The starting design was a nanobody against a nonstructural protein from Microviridae. It sat with CDR1 and CDR2 around a target loop, while CDR3 reached across the neighbouring strands and helices.

Target sequence: MNHVMITILDRAAGAYSRPSFYAATGQAIRQFQDEINRADKDNVLFAHPDDFDLYELGSFDDNTGAFKLLDKPRQIAIGKQLKTGAQQ

Starting nanobody: QVQLQESGGGLVQAGGSLRLSCAASGRTFNPYYMGWFRQAPGKEREFVATISWRRGTTYYTDSVKGRFTISRDNAKNTVYLQMNSLKPDDTAVYYCAALLQLDLSKVDLSDMDYWGQGTQVTVSS

Predicted starting complex, target first:
């Protein structure tokens, strides 16, 4: 099974976050969107969605233990655009 | 391990100013964010201000915008909070905190990795 390797670009920190693994990019996008829209003043994604974007780094095959990295991170979601009401 | 030590708290009259400092000691220290939180008697601890370590981007809670300024000195591993136009409602224990890593399961600034012991700020009428 291939697991998608995902990171957040945090433009305020000037860094990519610690990577996480998902079954598919759609799963990661849903979780990212949920956090962007979870109202809590301590939630930095909710408070400052313009500073965060979601990137795919590659995949991991759990049958072989092999990573397959993309040539460069690929943007798969933009925090600003996932805020509830941004397109409503 | 990293230890955070606050200083600069005290008693001040309303309208006055204080400057808090928080020095990090220990091994090499390169957090994503450092910041300040406060807790008034009988209330939950609340976010006040954070600064990203590398780029110096700042975030503030609404009640302190225009009055408080967070800054940092990377060479000294120190973060500062300049508090101007102090009000009695600013009375609280102020805590310094540091976040070493962010990820999709840990996006709340209240989930800081290291905390200081706090310094009391009291603003009298």
């Amino acid at each position: 099974m291939n697991h998608v390797m995902i990171t957040i670009l945090d433009r305020a920190a000037g860094a990519y976050s610690r990577p996480s693994f998902y079954a598919a990019t759609g799963q990661a996008i849903r979780q990212f969107q949920d956090e962007i829209n979870r109202a809590d003043k301590d939630n930095v994604l909710f408070a400052h969605p313009d500073d965060f974007d979601l990137y795919e780094l590659g995949s991991f095959d759990d049958n072989t233990g092999a990573f397959k990295l993309l040539d460069k991170p690929r943007q798969i979601a933009i925090g600003k655009q996932l805020k509830t009401g941004a397109q409503q | 391990q990293v230890q955070l030590q606050e200083s600069g708290g005290g008693l001040v009259q309303a309208g006055g100013s204080l400057r808090l400092s928080c020095a990090a000691s220990g091994r090499t220290f390169n957090p994503y964010y450092m910041g300040w939180f406060r807790q008034a008697p009988g209330k939950e601890r609340e976010f006040v201000a954070t600064i990203s370590w590398r780029r110096g981007t700042t975030y503030y809670t609404d009640s302190v915008k225009g009055r408080f300024t967070i800054s940092r000195d990377n060479a000294k591993n120190t973060v500062y909070l300049q508090m101007n136009s102090l009000k009695p409602d600013d009375t609280a224990v102020y805590y310094c905190a540091a976040l070493l890593q962010l990820d999709l399961s840990k996006v709340d600034l209240s989930d800081m990795d290291y905390w200081g012991q706090g310094t009391q700020v009291t603003v009298s009428s």

Numbering is sequential along each chain rather than by an antibody scheme. Replaced residues are the binder's, and their contact partners are the target's. All structures and effects came from computation, not experiment.

The first mutant was L104F+L109W, in CDR3. L104 had touched target I8, Y22, Q31 and F32, and L109 made a backbone hydrogen bond with D42. With both replacements, the target was predicted to be engaged better than by the starting design. F104 spread over I6, T7, I8, S20, Y22 and L54, while W109 added side-chain contact with D42 and V44. The larger rings probably buried more surface, and this became the parent sequence.

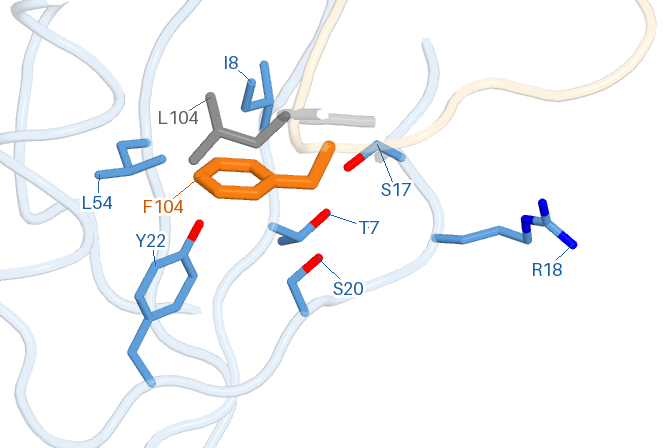
L104F (old side chain gray, new one orange) among target residues in blue, including I8, Y22 and L54. Throughout, dashed lines are the polar contacts of just the one model drawn; a bond that most other predictions lack is treated as absent in the text.

L102Q+F104R changed that phenylalanine along with L102, which lay against target D10, A15 and S17 and shared a backbone hydrogen bond with R18. Predicted engagement was reduced relative to the parent sequence. Q102 only grazed the surface, and R104 kept just S20, suggesting that polar groups were poor substitutes for the hydrophobic packing.

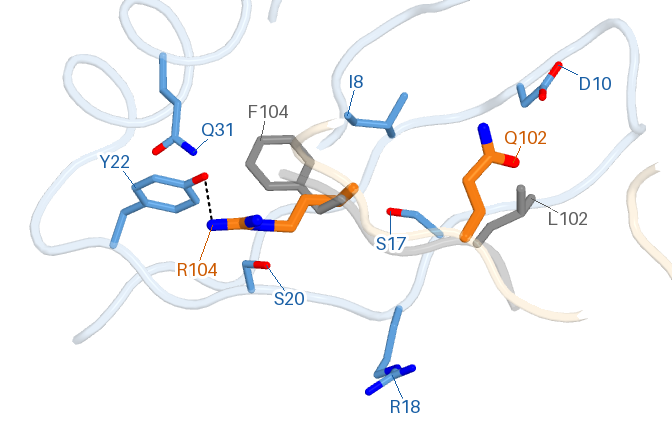
F104R and L102Q with target I8, S17, R18 and Y22.

Y32R+Y33V altered CDR1, where Y32 rested on target A13 and A15, and Y33 touched A13 and hydrogen-bonded to D10. The computed verdict on binding was strongly unfavorable. No reliable pose emerged, so the contacts could not explain it.

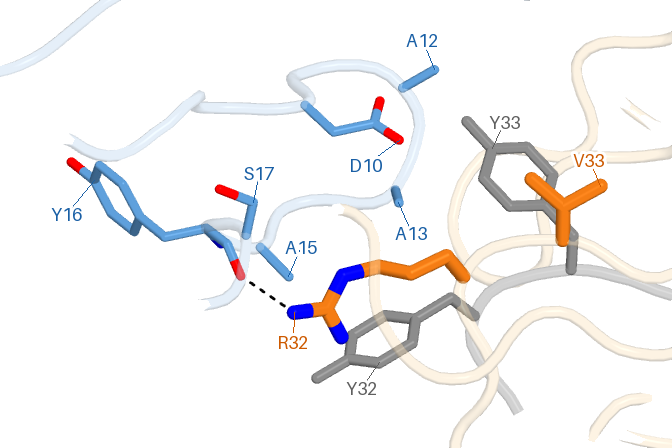
Y32R and Y33V near target D10, A13 and A15.

L102Q+D103F replaced the leucine beside target A15 and S17, plus an aspartate salt-bridged to R18. Relative to the parent sequence, the predicted interaction was weaker. Placement was again uncertain, though losing the charge pair may have contributed.

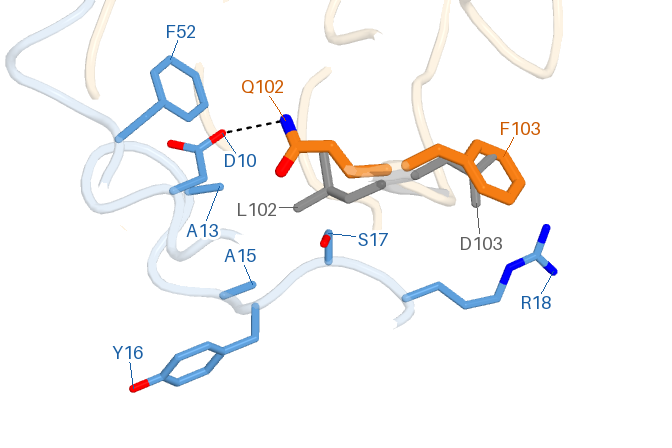
L102Q and D103F near target S17 and R18.

In R55M+V107L, the CDR2 arginine had hydrogen-bonded to the backbone of target R11, and the valine had touched V44, L45 and F52. The modelled mutant engaged the target better than the parent sequence. M55 lay along A12, A13 and G14, while L107 kept valine's partners and its backbone bond with V44. Methionine may have suited the small loop residues, or leucine filled its site more fully. Both were carried forward.

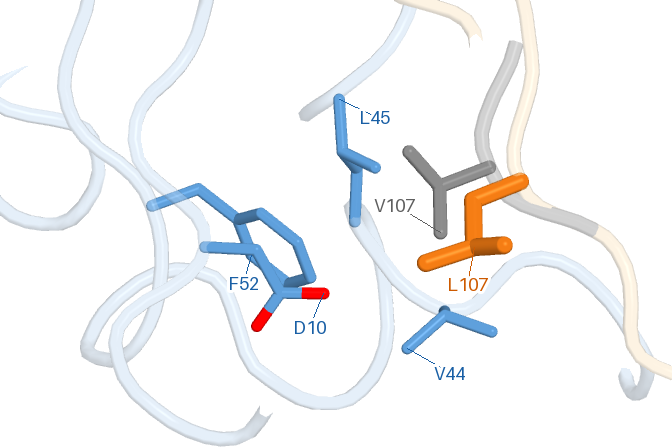
V107L beside target V44, L45 and F52.

Next came S105L+W109Y. S105 had only brushed target Q31, while W109 touched V44 and bonded to the D42 backbone. Predicted engagement improved greatly. L105 nestled among I8, Q31, F32 and E35, and Y109 retained tryptophan's contacts while adding a hydrogen bond to H48. Filling an underused hydrophobic site and gaining a polar partner could both have helped. This became the parent sequence.

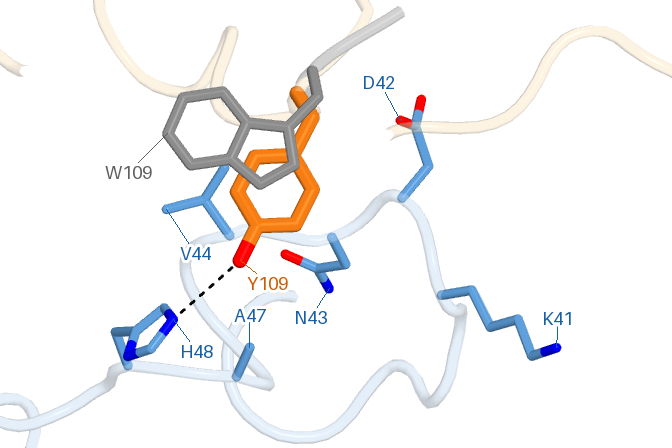
W109Y with target D42, V44 and H48.

T57Y+Y109L changed that tyrosine and the CDR2 threonine hydrogen-bonded to the backbone of target A12. The predicted binding verdict was decidedly unfavorable. Y57 touched A12 and D51, and L109 still met D42 and V44, but the hydrogen bonds to A12 and H48 were gone, which likely accounted for the drop.

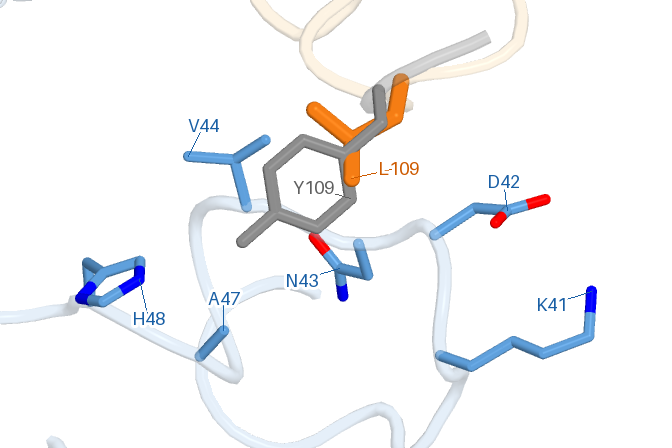
Y109L with target D42, V44 and H48.

In R54S+D108F, R54 had bonded to the backbone of target G14, and D108 had formed a salt bridge with R38 while sitting close to the like-charged D42. The computed interaction was weaker than the parent sequence's. S54 scarcely reached A13, and F108 simply leaned on D42. Any relief of repulsion apparently did not repay the lost polar links.

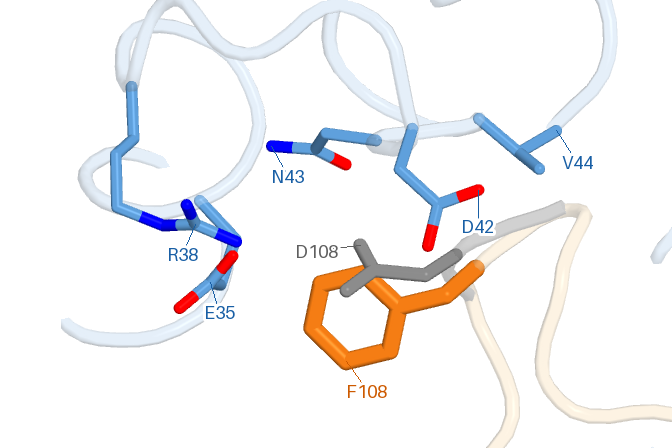
D108F near target R38 and D42.

L102F+D108E enlarged the leucine on target A15 and S17 and lengthened the aspartate paired with R38. The target was predicted to be engaged less well. F102 touched I8, D10, Y16 and S17, and E108 kept the salt bridge but approached D40 as well as D42. Added repulsion or a poorly fitting ring was possible, but the contacts did not settle it.

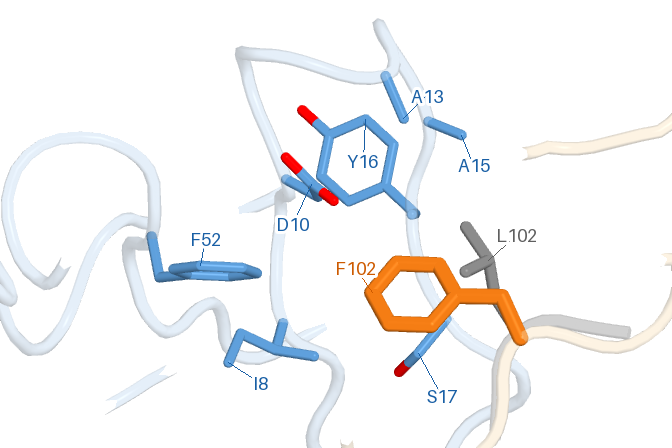
L102F among target I8, D10, Y16 and S17.

M55R+Y109W restored earlier residues where M55 covered target A12 and G14, and Y109 bonded to H48. Modelled engagement fell below that of the parent sequence. R55 regained its bond to R11, but W109 lost the one to H48, and binder T57 lost its bond to A12. The reversions seemed to cost more than they recovered.

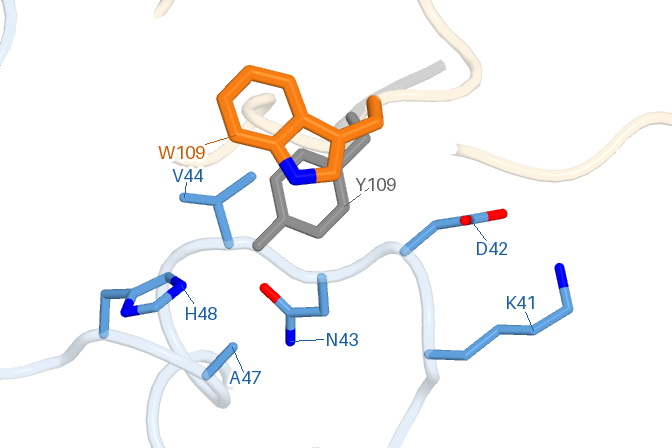
Y109W beside target D42, V44 and H48.

Q101E+L105R put charges where Q101 touched target R18 and L105 sat among I8, Q31, F32 and E35. The computed verdict was unfavorable. E101 gained a salt bridge with R18, but R105 left leucine's site and only skimmed S20, F21, Y22 and Q31. The lost packing probably outweighed the new charge pair.

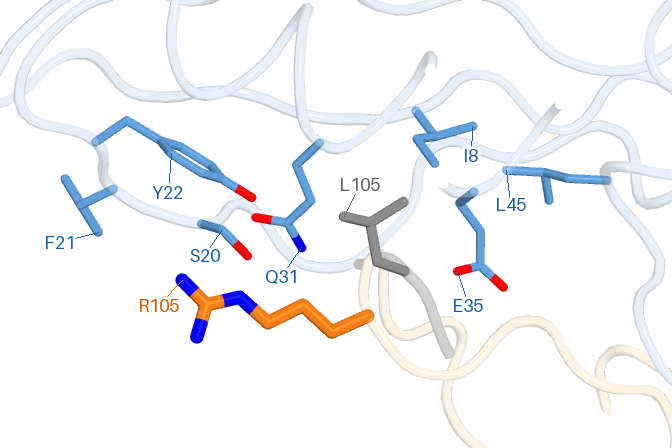
L105R near target I8, Y22, Q31 and E35.

F104I+Y109W replaced the ring spanning the target strands and the tyrosine bonded to H48. This made the predicted interaction weaker. I104 held I6, T7 and I8 but gave up S20, Y22 and L54, and W109 again missed H48. Either loss could have been responsible.

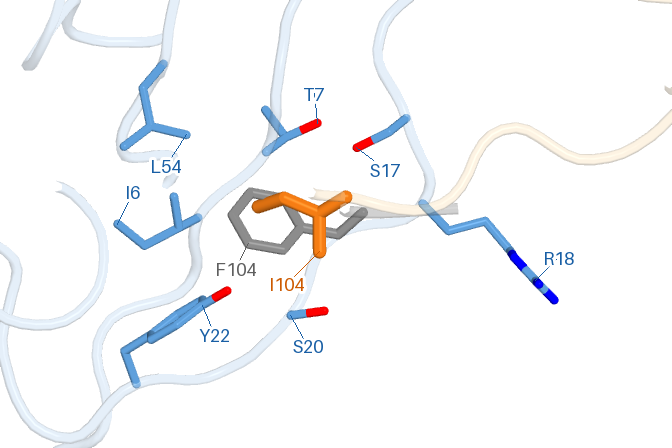
F104I with target I6, T7, Y22 and L54.

F104I+L107E combined the same phenylalanine replacement with one at the leucine touching target L45 and F52. The mutant was expected to engage the target worse than the parent sequence. I104 again covered less surface, and E107 kept leucine's contacts but brought negative charge near D10, a likely further penalty.

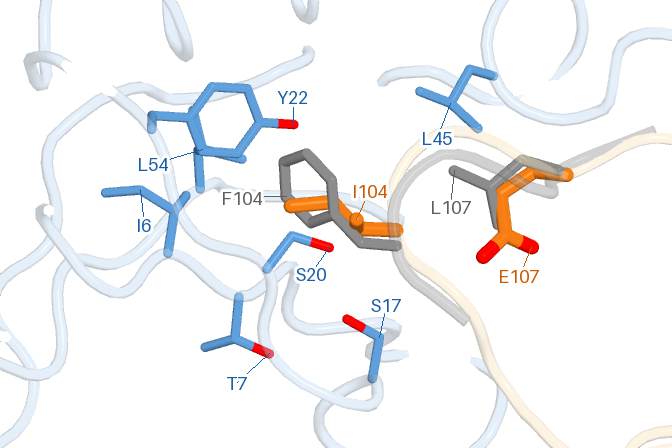
F104I and L107E with target I6, Y22, L45 and L54.

In Y32M+D108H, the tyrosine had rested on target A15 and the aspartate had paired with R38. Predicted engagement was reduced. M32 still touched A15, while H108 hydrogen-bonded to R38 and met D42 and N43. A hydrogen bond was perhaps a poor trade for the salt bridge.

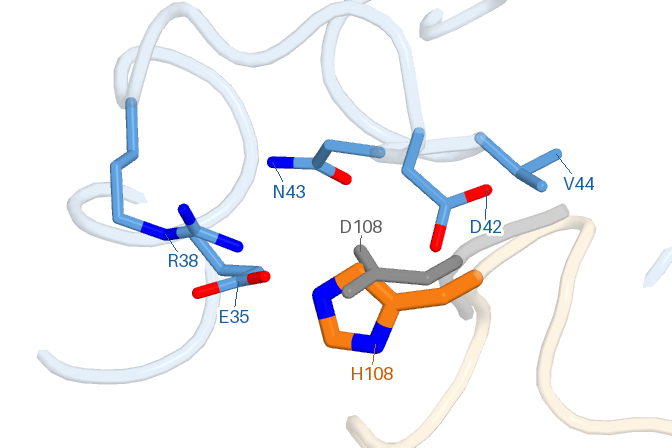
D108H beside target R38, D42 and N43.

L102T+L107F changed the leucines on target A15 and S17 and on L45 and F52, respectively. The modelled binding verdict was strongly unfavorable. T102 lost A15, F107 added I8, and both kept their backbone bonds. Crowding by the ring or thinner packing at 102 was plausible, but the contacts hardly explained so large a drop.

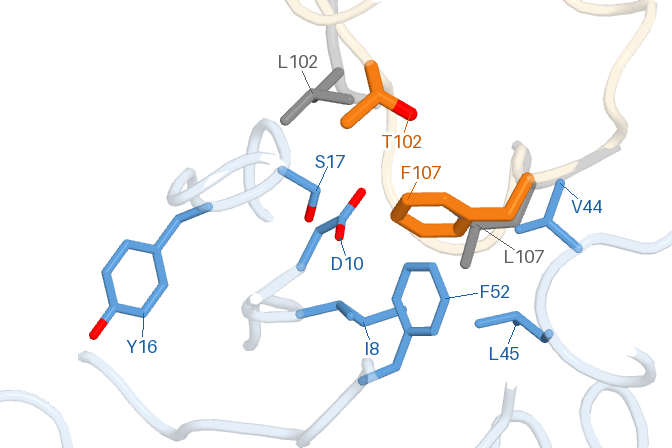
L107F and L102T with target I8, S17, L45 and F52.

Y59G+D108E involved the CDR2 tyrosine that touched target A12 and H48 and hydrogen-bonded to D51, plus the aspartate paired with R38. The predicted interaction was weaker than the parent sequence's. E108 preserved the salt bridge, whereas G59 made only faint contact with H48, so the missing tyrosine was the likelier cause.

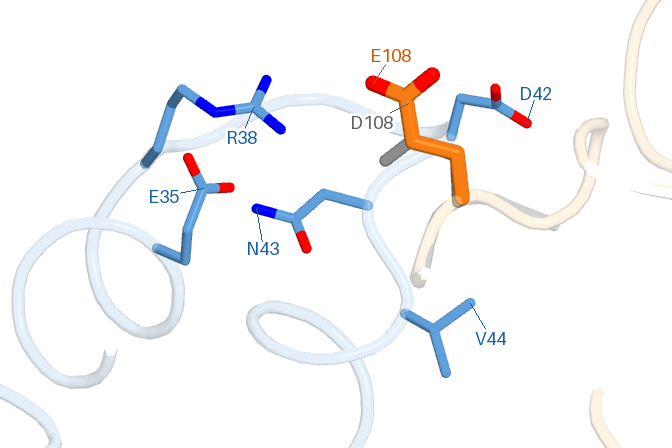
D108E near target R38 and D42.

R54V+Y59S replaced that same tyrosine and the arginine bonded to target G14. In the model, the target was engaged far worse. V54 hardly reached A13, and S59 hydrogen-bonded to H48 but lost A12 and D51. Binder M55 and T57 also shed contacts, suggesting that CDR2 had loosened as a whole.

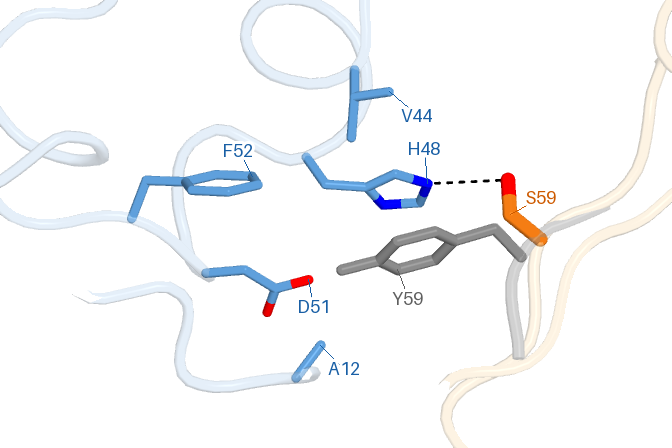
Y59S with target A12, H48 and D51.

Y33S+L107I changed the tyrosine bonded to target D10 and the leucine against L45 and F52. Computed engagement dropped sharply. I107 kept leucine's partners, but S33 made no stable contact. Although binder Y32 took up a hydrogen bond to D10, it apparently could not stand in for Y33.

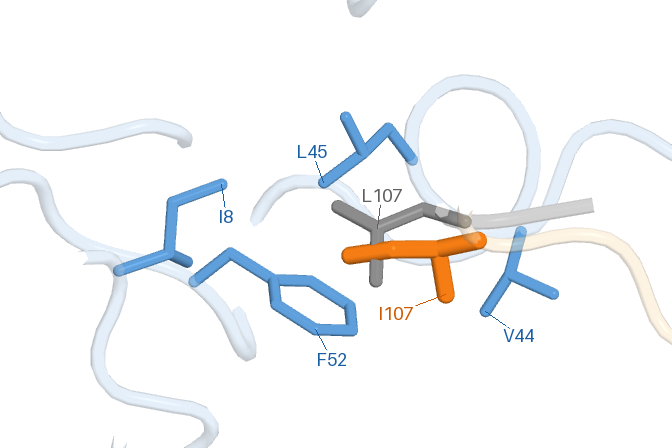
L107I among target V44, L45 and F52.

L107R+S110P replaced that leucine and a serine hydrogen-bonded to target D42. The predicted verdict was about neutral, and the parent sequence stayed. R107 kept the L45 and F52 contacts and gained a salt bridge with D10, while P110 touched D42 without hydrogen bonding. The gain and loss may have cancelled.

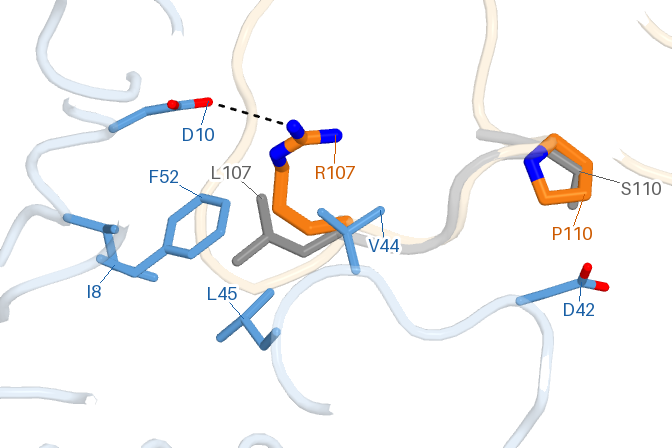
L107R and S110P with target D10, D42, L45 and F52.

The best design overall carried R55M+L104F+S105L+V107L+L109Y. It had a confidently modelled interface and was predicted to bind far better than the start.

Final nanobody: QVQLQESGGGLVQAGGSLRLSCAASGRTFNPYYMGWFRQAPGKEREFVATISWRMGTTYYTDSVKGRFTISRDNAKNTVYLQMNSLKPDDTAVYYCAALLQLDFLKLDYSDMDYWGQGTQVTVSS

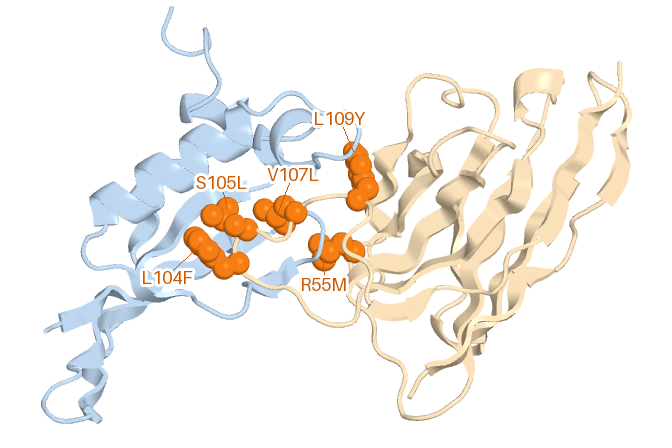
The whole final complex, with the target pale blue, the binder pale orange and side chains differing from the start as orange spheres.

Since replacements always came in pairs, individual credit remained an inference. The predictions favored a hydrophobic CDR3 core: an aromatic ring at binder 104 across target I6, I8, Y22 and L54, leucine at 105 against I8 and F32, and leucines at 102 and 107, whose backbones bonded with target R18 and V44. Around it, they favored binder Y109 reaching target H48, and aspartates at 103 and 108 pairing with R18 and R38. In the other loops, they favored keeping binder Y33 on target D10 and Y59 on D51, with R54, M55 and T57 along the A12 to G14 stretch.

The changes to avoid, by these predictions, were shrinking binder Y33, R54, Y59 or F104, making 102 polar, and putting arginine at 104 or 105. At 107, arginine appeared tolerable, probably because it could reach target D10, whereas glutamate placed a like charge beside it.